Designing a nanobody against FtsQ

The target is cell division protein FtsQ from Enterobacteriaceae: MKVLQGYREMGQMLAKDRFTLKEAAMTARRSWQLTLNNDIKLNLGRGDTMKRLARFVELYPVLQQQAQTDGKRISYVDLRYDSGAAVGWAPLPPEESTQQQNQAQAEQQ

The starting nanobody, numbered sequentially like the target, is: QVQLVESGGGLVQPGGSLRLSCAASGFTFPPQLVNWYRQVPGQGLEWVTSILLSGLTLYADSVKGRFTVSRDNPKSTVSLQMNSLKPEDTGVYYCMARQDLSSGEKHWGQGTQVTVSS

Computed backbone of the complex, before any changes:
């Protein structure tokens, strides 16, 4: 099935770059929405999903650096553009970042 | 020496448009990253948009669909087209460039004022 194959390919690409799919959904309009292990939501849309996912991987270091600078977390990345993305931010509560000594850092590295 | 110069700011009514330019000299163009920031009076810098070496763009959700960043490599210029401007877009707009994302070195322009007011 092309849908199942697409899901596997997206999971494999993400795994190479240290991401894990937590959830993948296809809307009634056949638009892909992904949730990653770190709760980032990706809107991939209906076409060119592998190309758009590769774009997210390329953009991620810049997004993460900006999130750290602003004390925020990445909430969603909308990749339904030809050559870019839009970003939604969410607050990063300081106390949640320290709720487990360095456990969250160690698990993600 | 590396230099960035912003231009194109001004006073505009709500709903209006402006086009900002960031002219670069003294480094390899395009750089790995160009960001636009704005400084709202009494607040810190807010990231607005980025354009990467590859041509990929990023937008803050607050400007999504209203602002477009672009690049003219022969002219060593990054532009920011700002449409449907709102009073909350008022601020000093700065471009910042990084030639190499791993080095951490940042180059800033001096800024251009954008005022959106009736």
């Amino acid at each position: 099935m092309k849908v199942l194959q697409g899901y596997r390919e997206m999971g494999q690409m993400l795994a190479k770059d240290r991401f894990t799919l937590k959830e993948a959904a296809m809307t009634a309009r056949r638009s892909w929405q992904l949730t990653l292990n770190n709760d980032i939501k990706l809107n991939l849309g209906r076409g060119d999903t592998m190309k758009r996912l590769a774009r997210f991987v390329e953009l991620y270091p810049v997004l993460q650096q900006q999130a750290q600078t602003d004390g925020k977390r990445i909430s969603y990345v909308d990749l339904r553009y030809d050559s870019g993305a839009a970003v939604g931010w969410a607050p990063l509560p300081p106390e949640e970042s320290t709720q487990q000594q360095n456990q969250a850092q160690a698990e993600q590295q | 020496q590396v230099q960035l110069v912003e231009s194109g700011g001004g006073l505009v009514q709500p709903g209006g448009s402006l086009r900002l330019s960031c002219a670069a000299s003294g480094f390899t163009f395009p750089p790995q990253l160009v960001n636009w920031y704005r400084q709202v009076p009494g607040q810190g810098l807010e990231w607005v948009t980025s354009i990467l070496l590859s041509g990929l763009t990023l937008y803050a959700d607050s400007v999504k669909g209203r602002f477009t960043v672009s690049r003219d490599n022969p002219k060593s210029t990054v532009s920011l087209q700002m449409n449907s401007l709102k009073p909350e877009d008022t601020g000093v707009y700065y471009c910042m460039a990084r030639q190499d994302l791993s080095s951490g070195e940042k180059h800033w322009g001096q800024g251009t004022q954008v005022t959106v007011s009736s």

Nothing here is measured; every structure and outcome is a computed prediction.

Does L56F+L58F make the nanobody bind more tightly or more loosely? Prediction: more loosely. In the starting design, these CDR2 leucines lie against a target helix, L56 on R55, E58 and L59, and L58 on L59, V62 and L63. The candidate has no reliable modelled pose. The rings may be too bulky, but neither can be blamed alone.

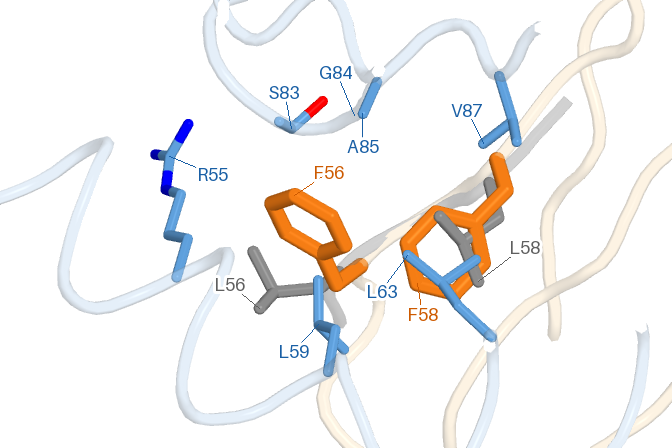
L56F+L58F, with old side chains in gray, new ones in orange and target residues, including R55, L59 and L63, in blue. Here and below, any dashes link polar atoms that lie close in one sampled model; a bond that most other predictions lack is treated as absent in the text.

What does L56G do to target engagement? Prediction: it probably weakens it. Glycine removes the side chain that rests on the target's R55, E58 and L59. No dependable pose emerges, but losing that packing and loosening the backbone are both plausible costs.

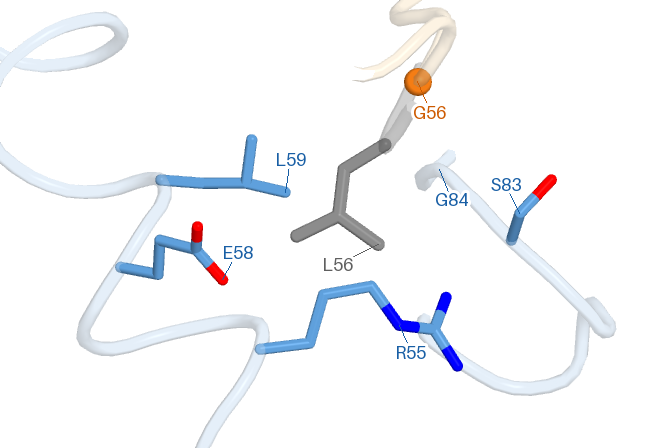
L56G beside target residues R55, E58 and L59.

Could L33F strengthen binding? Prediction: no, it likely reduces it. The nanobody's L33, in CDR1, packs against the target's V62. Where phenylalanine would settle is uncertain, though its larger, rigid ring may not fit the same space.

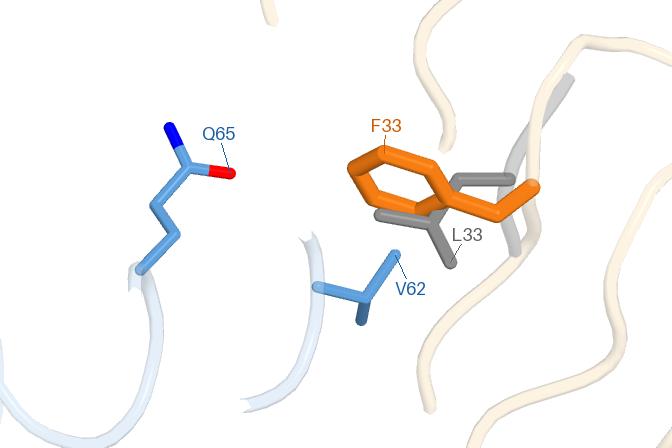
L33F laid onto the earlier design's pose, with target residues V62 and Q65.

Is binding tighter or looser with L56Q+L101W? Prediction: looser. A polar amide replaces the leucine lying on the target helix, while a large ring replaces a CDR3 leucine that only grazes the target's V62. The candidate cannot be placed with confidence, and either change could be responsible.

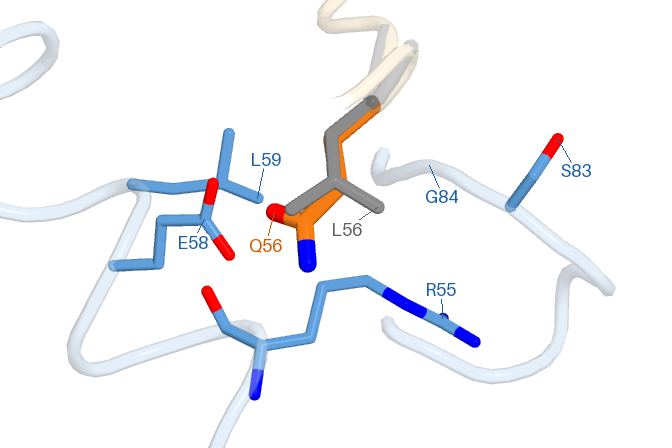
L56Q laid onto the earlier design's pose, near target residues R55, E58 and L59.

How does L33V+L52K affect engagement? Prediction: probably no change. Valine keeps position 33's contact with the target's V62. In CDR2, lysine 52 also touches V62, but trades leucine's packing on target L59 for a salt bridge to target E58 and a hydrogen bond to its backbone. Gains and losses may cancel, and the starting design stays.

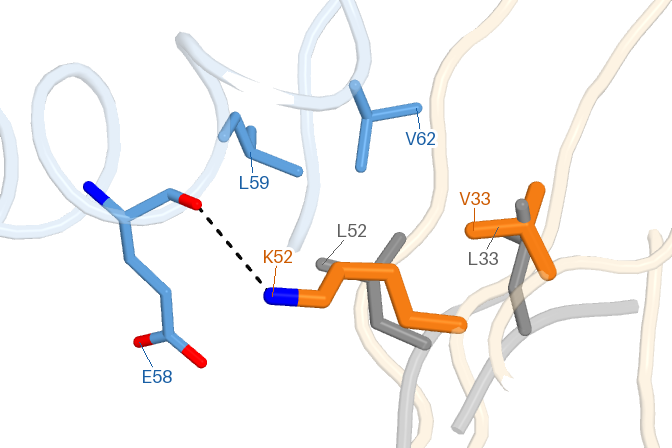
L33V+L52K with target residues E58, L59 and V62.

Might S54I boost binding? Prediction: no, it likely weakens it. The nanobody's S54, in CDR2, hydrogen bonds to the target's E58. The new pose is unresolved, but isoleucine has no hydroxyl to make that bond, and a greasy group probably suits the charged neighbor poorly.

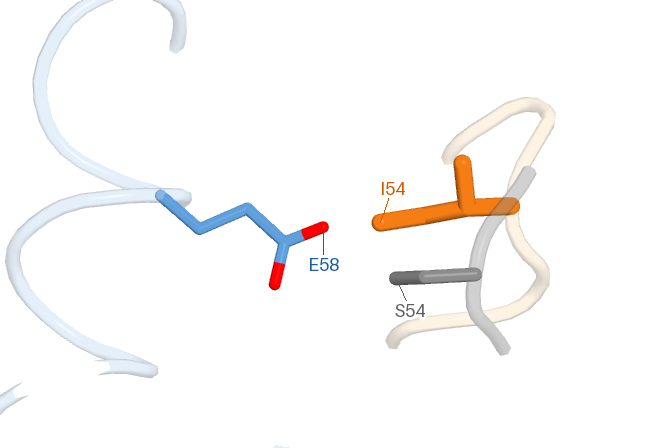
S54I next to the target's E58.

Does Y59D tighten or loosen the nanobody's hold? Prediction: it loosens it. Y59, in CDR2, forms backbone hydrogen bonds with the backbone of A85 and V87 on a target strand. Aspartate yields no trustworthy pose. It is charged and a poor strand former, so it may unsettle this pairing.

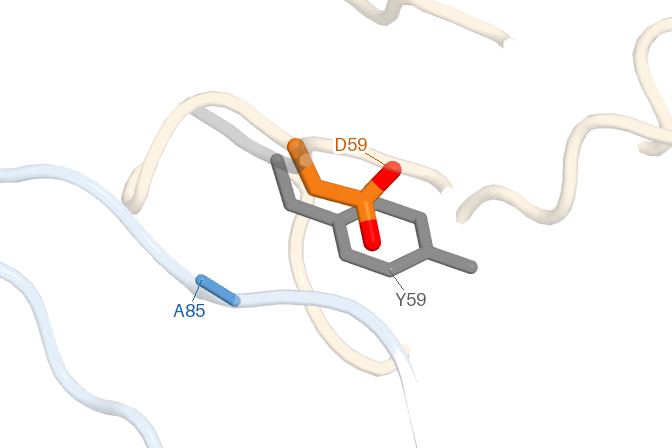
Y59D alongside the target's A85.

What follows for engagement from L56F+L58V? Prediction: it is probably weaker. Both leucines on the target helix are replaced again, and the new contacts are uncertain. Phenylalanine 56 is shared with the first candidate, which makes it a suspect, but neither candidate tests it alone.

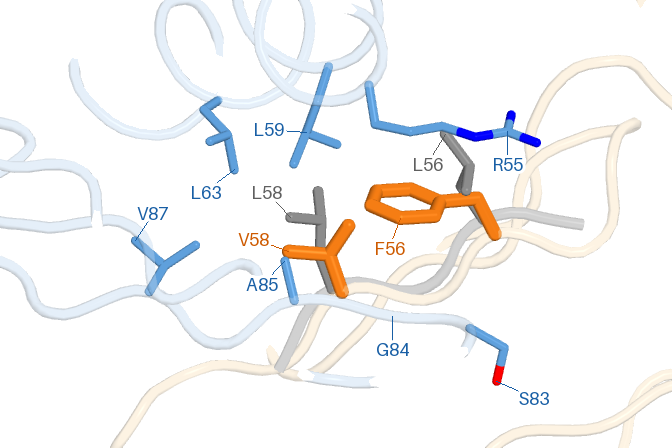
L56F+L58V among target residues including R55, L59, L63 and V87.

Could L58Y improve binding? Prediction: no, it likely reduces it. The nanobody's L58 sits against the target's hydrophobic L59, V62 and L63. With tyrosine, no convincing pose appears, perhaps because this patch lacks room for a ring and its polar hydroxyl.

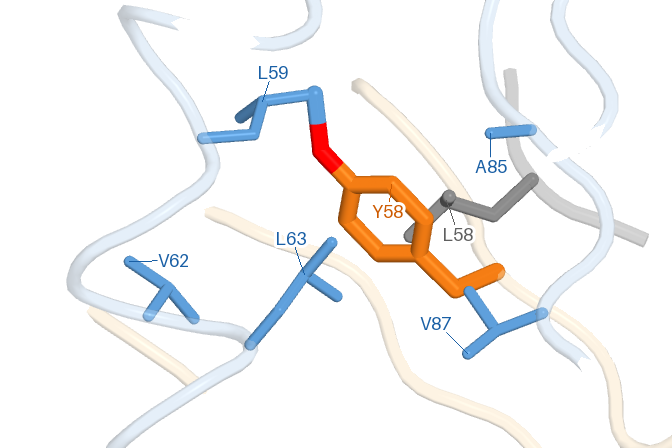
L58Y with target residues L59, V62, L63, A85 and V87.

Does the Y59L candidate bind more tightly or more loosely? Prediction: more tightly, making it the best design so far. Leucine makes the same backbone bonds to the target's A85 and V87 as tyrosine, so the contacts do not explain the gain. A compact, uncharged side chain may support the pairing better than tyrosine or aspartate.

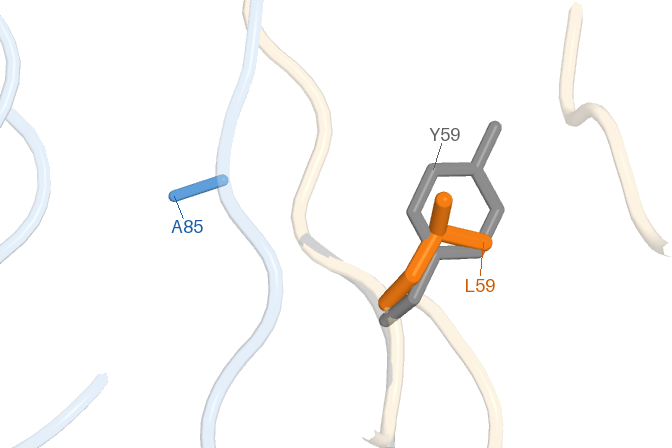
Y59L alongside the target's A85.

With Y59L carried forward, what does S50E do to engagement? Prediction: it probably becomes far weaker. The small S50, in CDR2, only brushes the target's V62. Glutamate leaves the pose undetermined, and may force a long, charged group into a tight, nonpolar space.

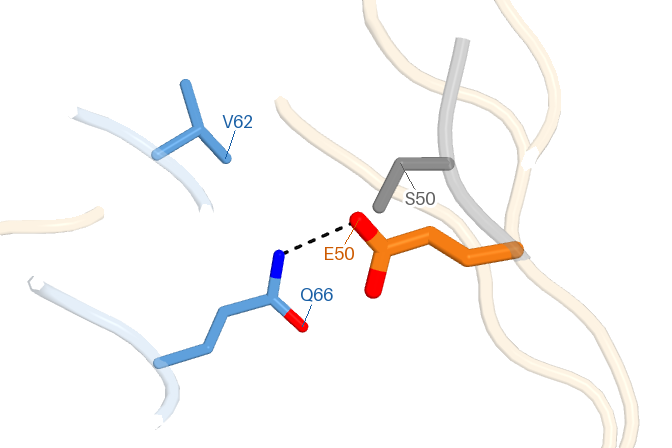
S50E near target residues V62 and Q66.

Can L52F strengthen binding? Prediction: no, it likely reduces it sharply. The nanobody's L52 rests on the target's L59 and V62, and the phenylalanine candidate has no reliable placement. Flexible lysine is tolerated here alongside L33V, which suggests that the ring's width and rigidity are the trouble.

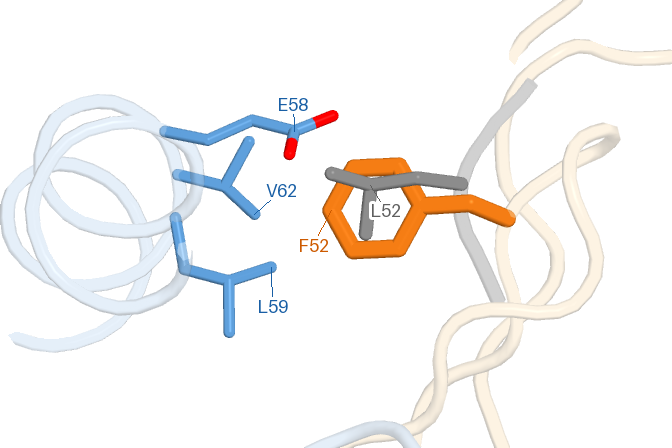
L52F with target residues E58, L59 and V62.

Is binding tighter or looser with P30N+R98K? Prediction: tighter, and both changes join the best design so far. Position 30, in CDR1, has no lasting target contact before or after, and lysine 98, in CDR3, keeps arginine's hydrogen bond to the target's Q65. Elsewhere, nanobody L101 gains a backbone hydrogen bond to Q65 and nanobody L58 reaches target A85, while nanobody L52 leaves target V62. The interface may settle differently, but neither change can take sole credit.

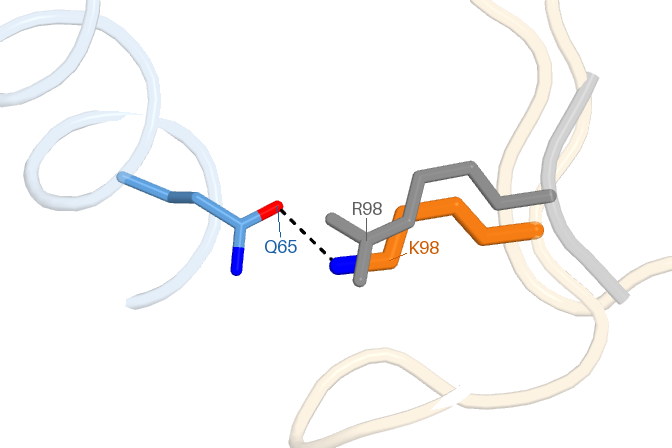
R98K beside the target's Q65.

What is the effect of L101I on engagement? Prediction: probably none. Isoleucine preserves this CDR3 position's packing on the target's V62 and its backbone bond to Q65, and also touches the target's P61. The extra contact brings no clear benefit, so leucine stays.

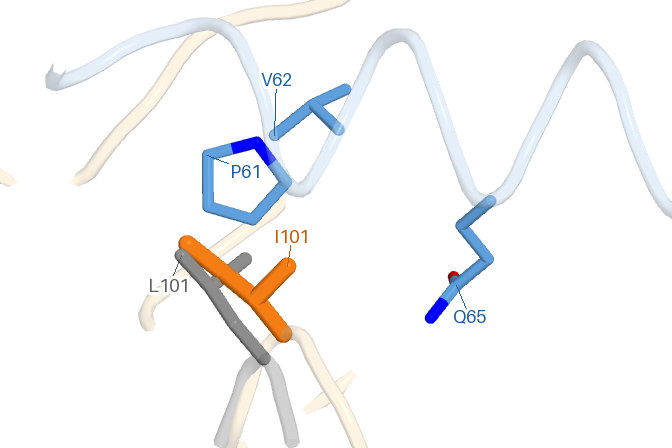
L101I with target residues P61, V62 and Q65.

Could L101F boost binding? Prediction: no, it likely lowers it. Phenylalanine still lies against the target's V62, but the backbone hydrogen bond to Q65 disappears. Accommodating the ring may shift the loop, breaking a bond that leucine and isoleucine both allow.

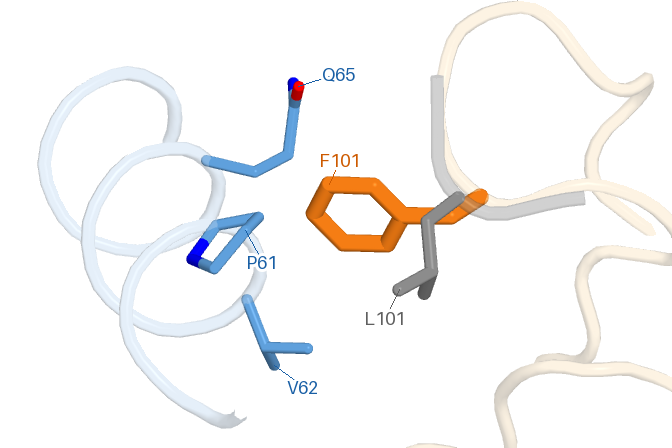
L101F with target residues P61, V62 and Q65.

Does L58A give a tighter or a looser hold? Prediction: a tighter one, and this becomes the best design so far. Leucine touches the target's L59, V62, L63 and A85, whereas alanine reaches only L59. Meanwhile, the nanobody's framework W47 gains packing on target L63, its L52 moves from target L59 to E58, and its L56 loses target S83. A smaller side chain may let the surfaces seat better, consistent with tyrosine's poorer showing here.

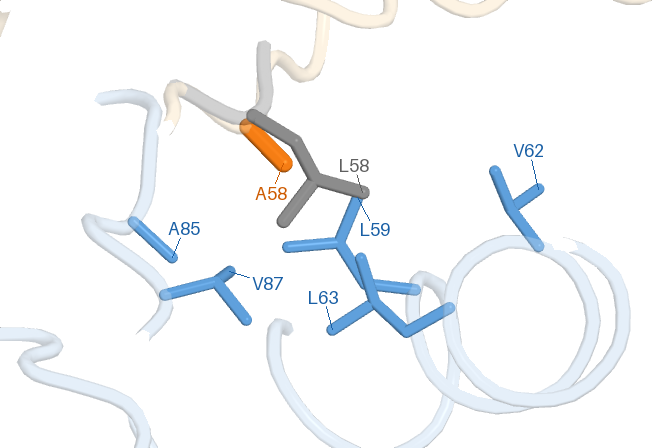
L58A with target residues L59, V62, L63, A85 and V87.

How does engagement respond to S102R? Prediction: it probably stays the same. Neither serine nor arginine holds a steady target contact from this CDR3 position, so the added charge seems to find no partner. The change is not kept.

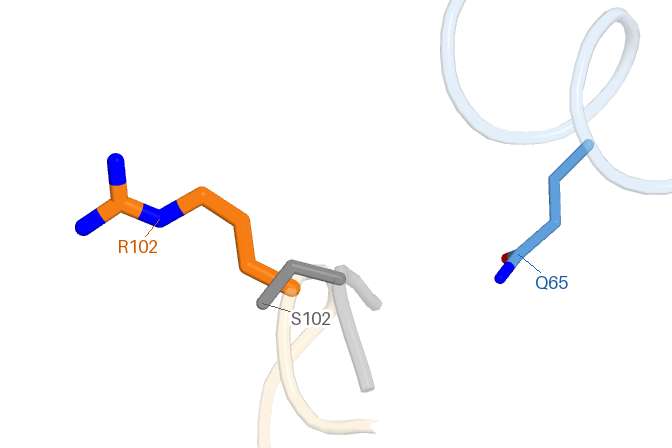
S102R shown with the target's Q65.

Could L101I+S102R strengthen binding? Prediction: no, it likely stays level. Both new side chains touch the target's P61, and position 101 retains its contacts with the target's V62 and Q65. As with L101I alone, reaching P61 seems to add little, and the pair is not kept.

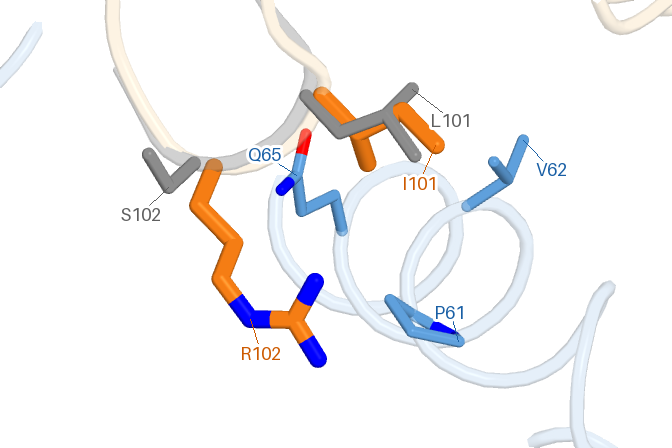
L101I+S102R with target residues P61, V62 and Q65.

The best design overall carries P30N+R98K, L58A and Y59L. It has a confidently modelled interface and is predicted to bind far better than the start.

Its sequence is: QVQLVESGGGLVQPGGSLRLSCAASGFTFNPQLVNWYRQVPGQGLEWVTSILLSGLTALADSVKGRFTVSRDNPKSTVSLQMNSLKPEDTGVYYCMAKQDLSSGEKHWGQGTQVTVSS

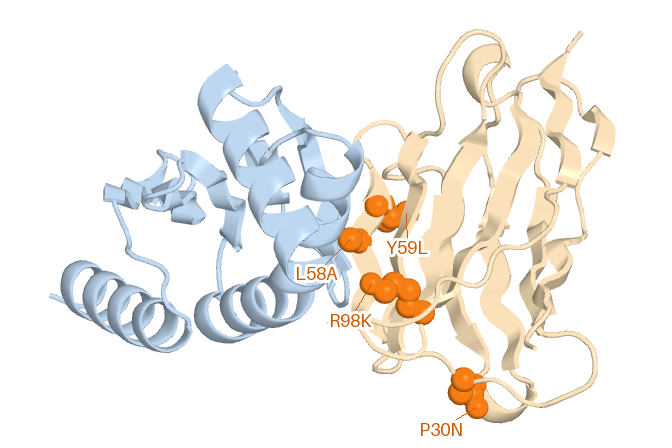
The final complex, with the target in pale blue, the nanobody in pale orange and the side chains changed from the start as orange spheres.

The predictions favor a binder that pairs with FtsQ's strand while covering the neighboring helix. The nanobody's T57, L59 and D61 bond backbone to backbone with the target's A85 and V87, and leucine at nanobody position 59 does better than tyrosine or aspartate. Nearby, framework D61 hydrogen bonds to target Y76, and framework K64 forms a salt bridge with target D78.

Along the helix, the predictions favor modest aliphatic side chains at nanobody positions 33, 52, 56 and 101, and a small alanine at 58, with W47 covering the target's L63, Q66, V87 and W89. Polar target residues are met by hydrogen bonding partners: E58 by the nanobody's S54, Q66 by its Y37, and Q65 by its K98 and the backbone of L101.

They argue against aromatic rings at nanobody positions 33, 52, 58 and 101, glutamate at 50, isoleucine at 54, glycine at 56 and aspartate at 59. On this surface, a comfortable fit appears to matter more than added bulk.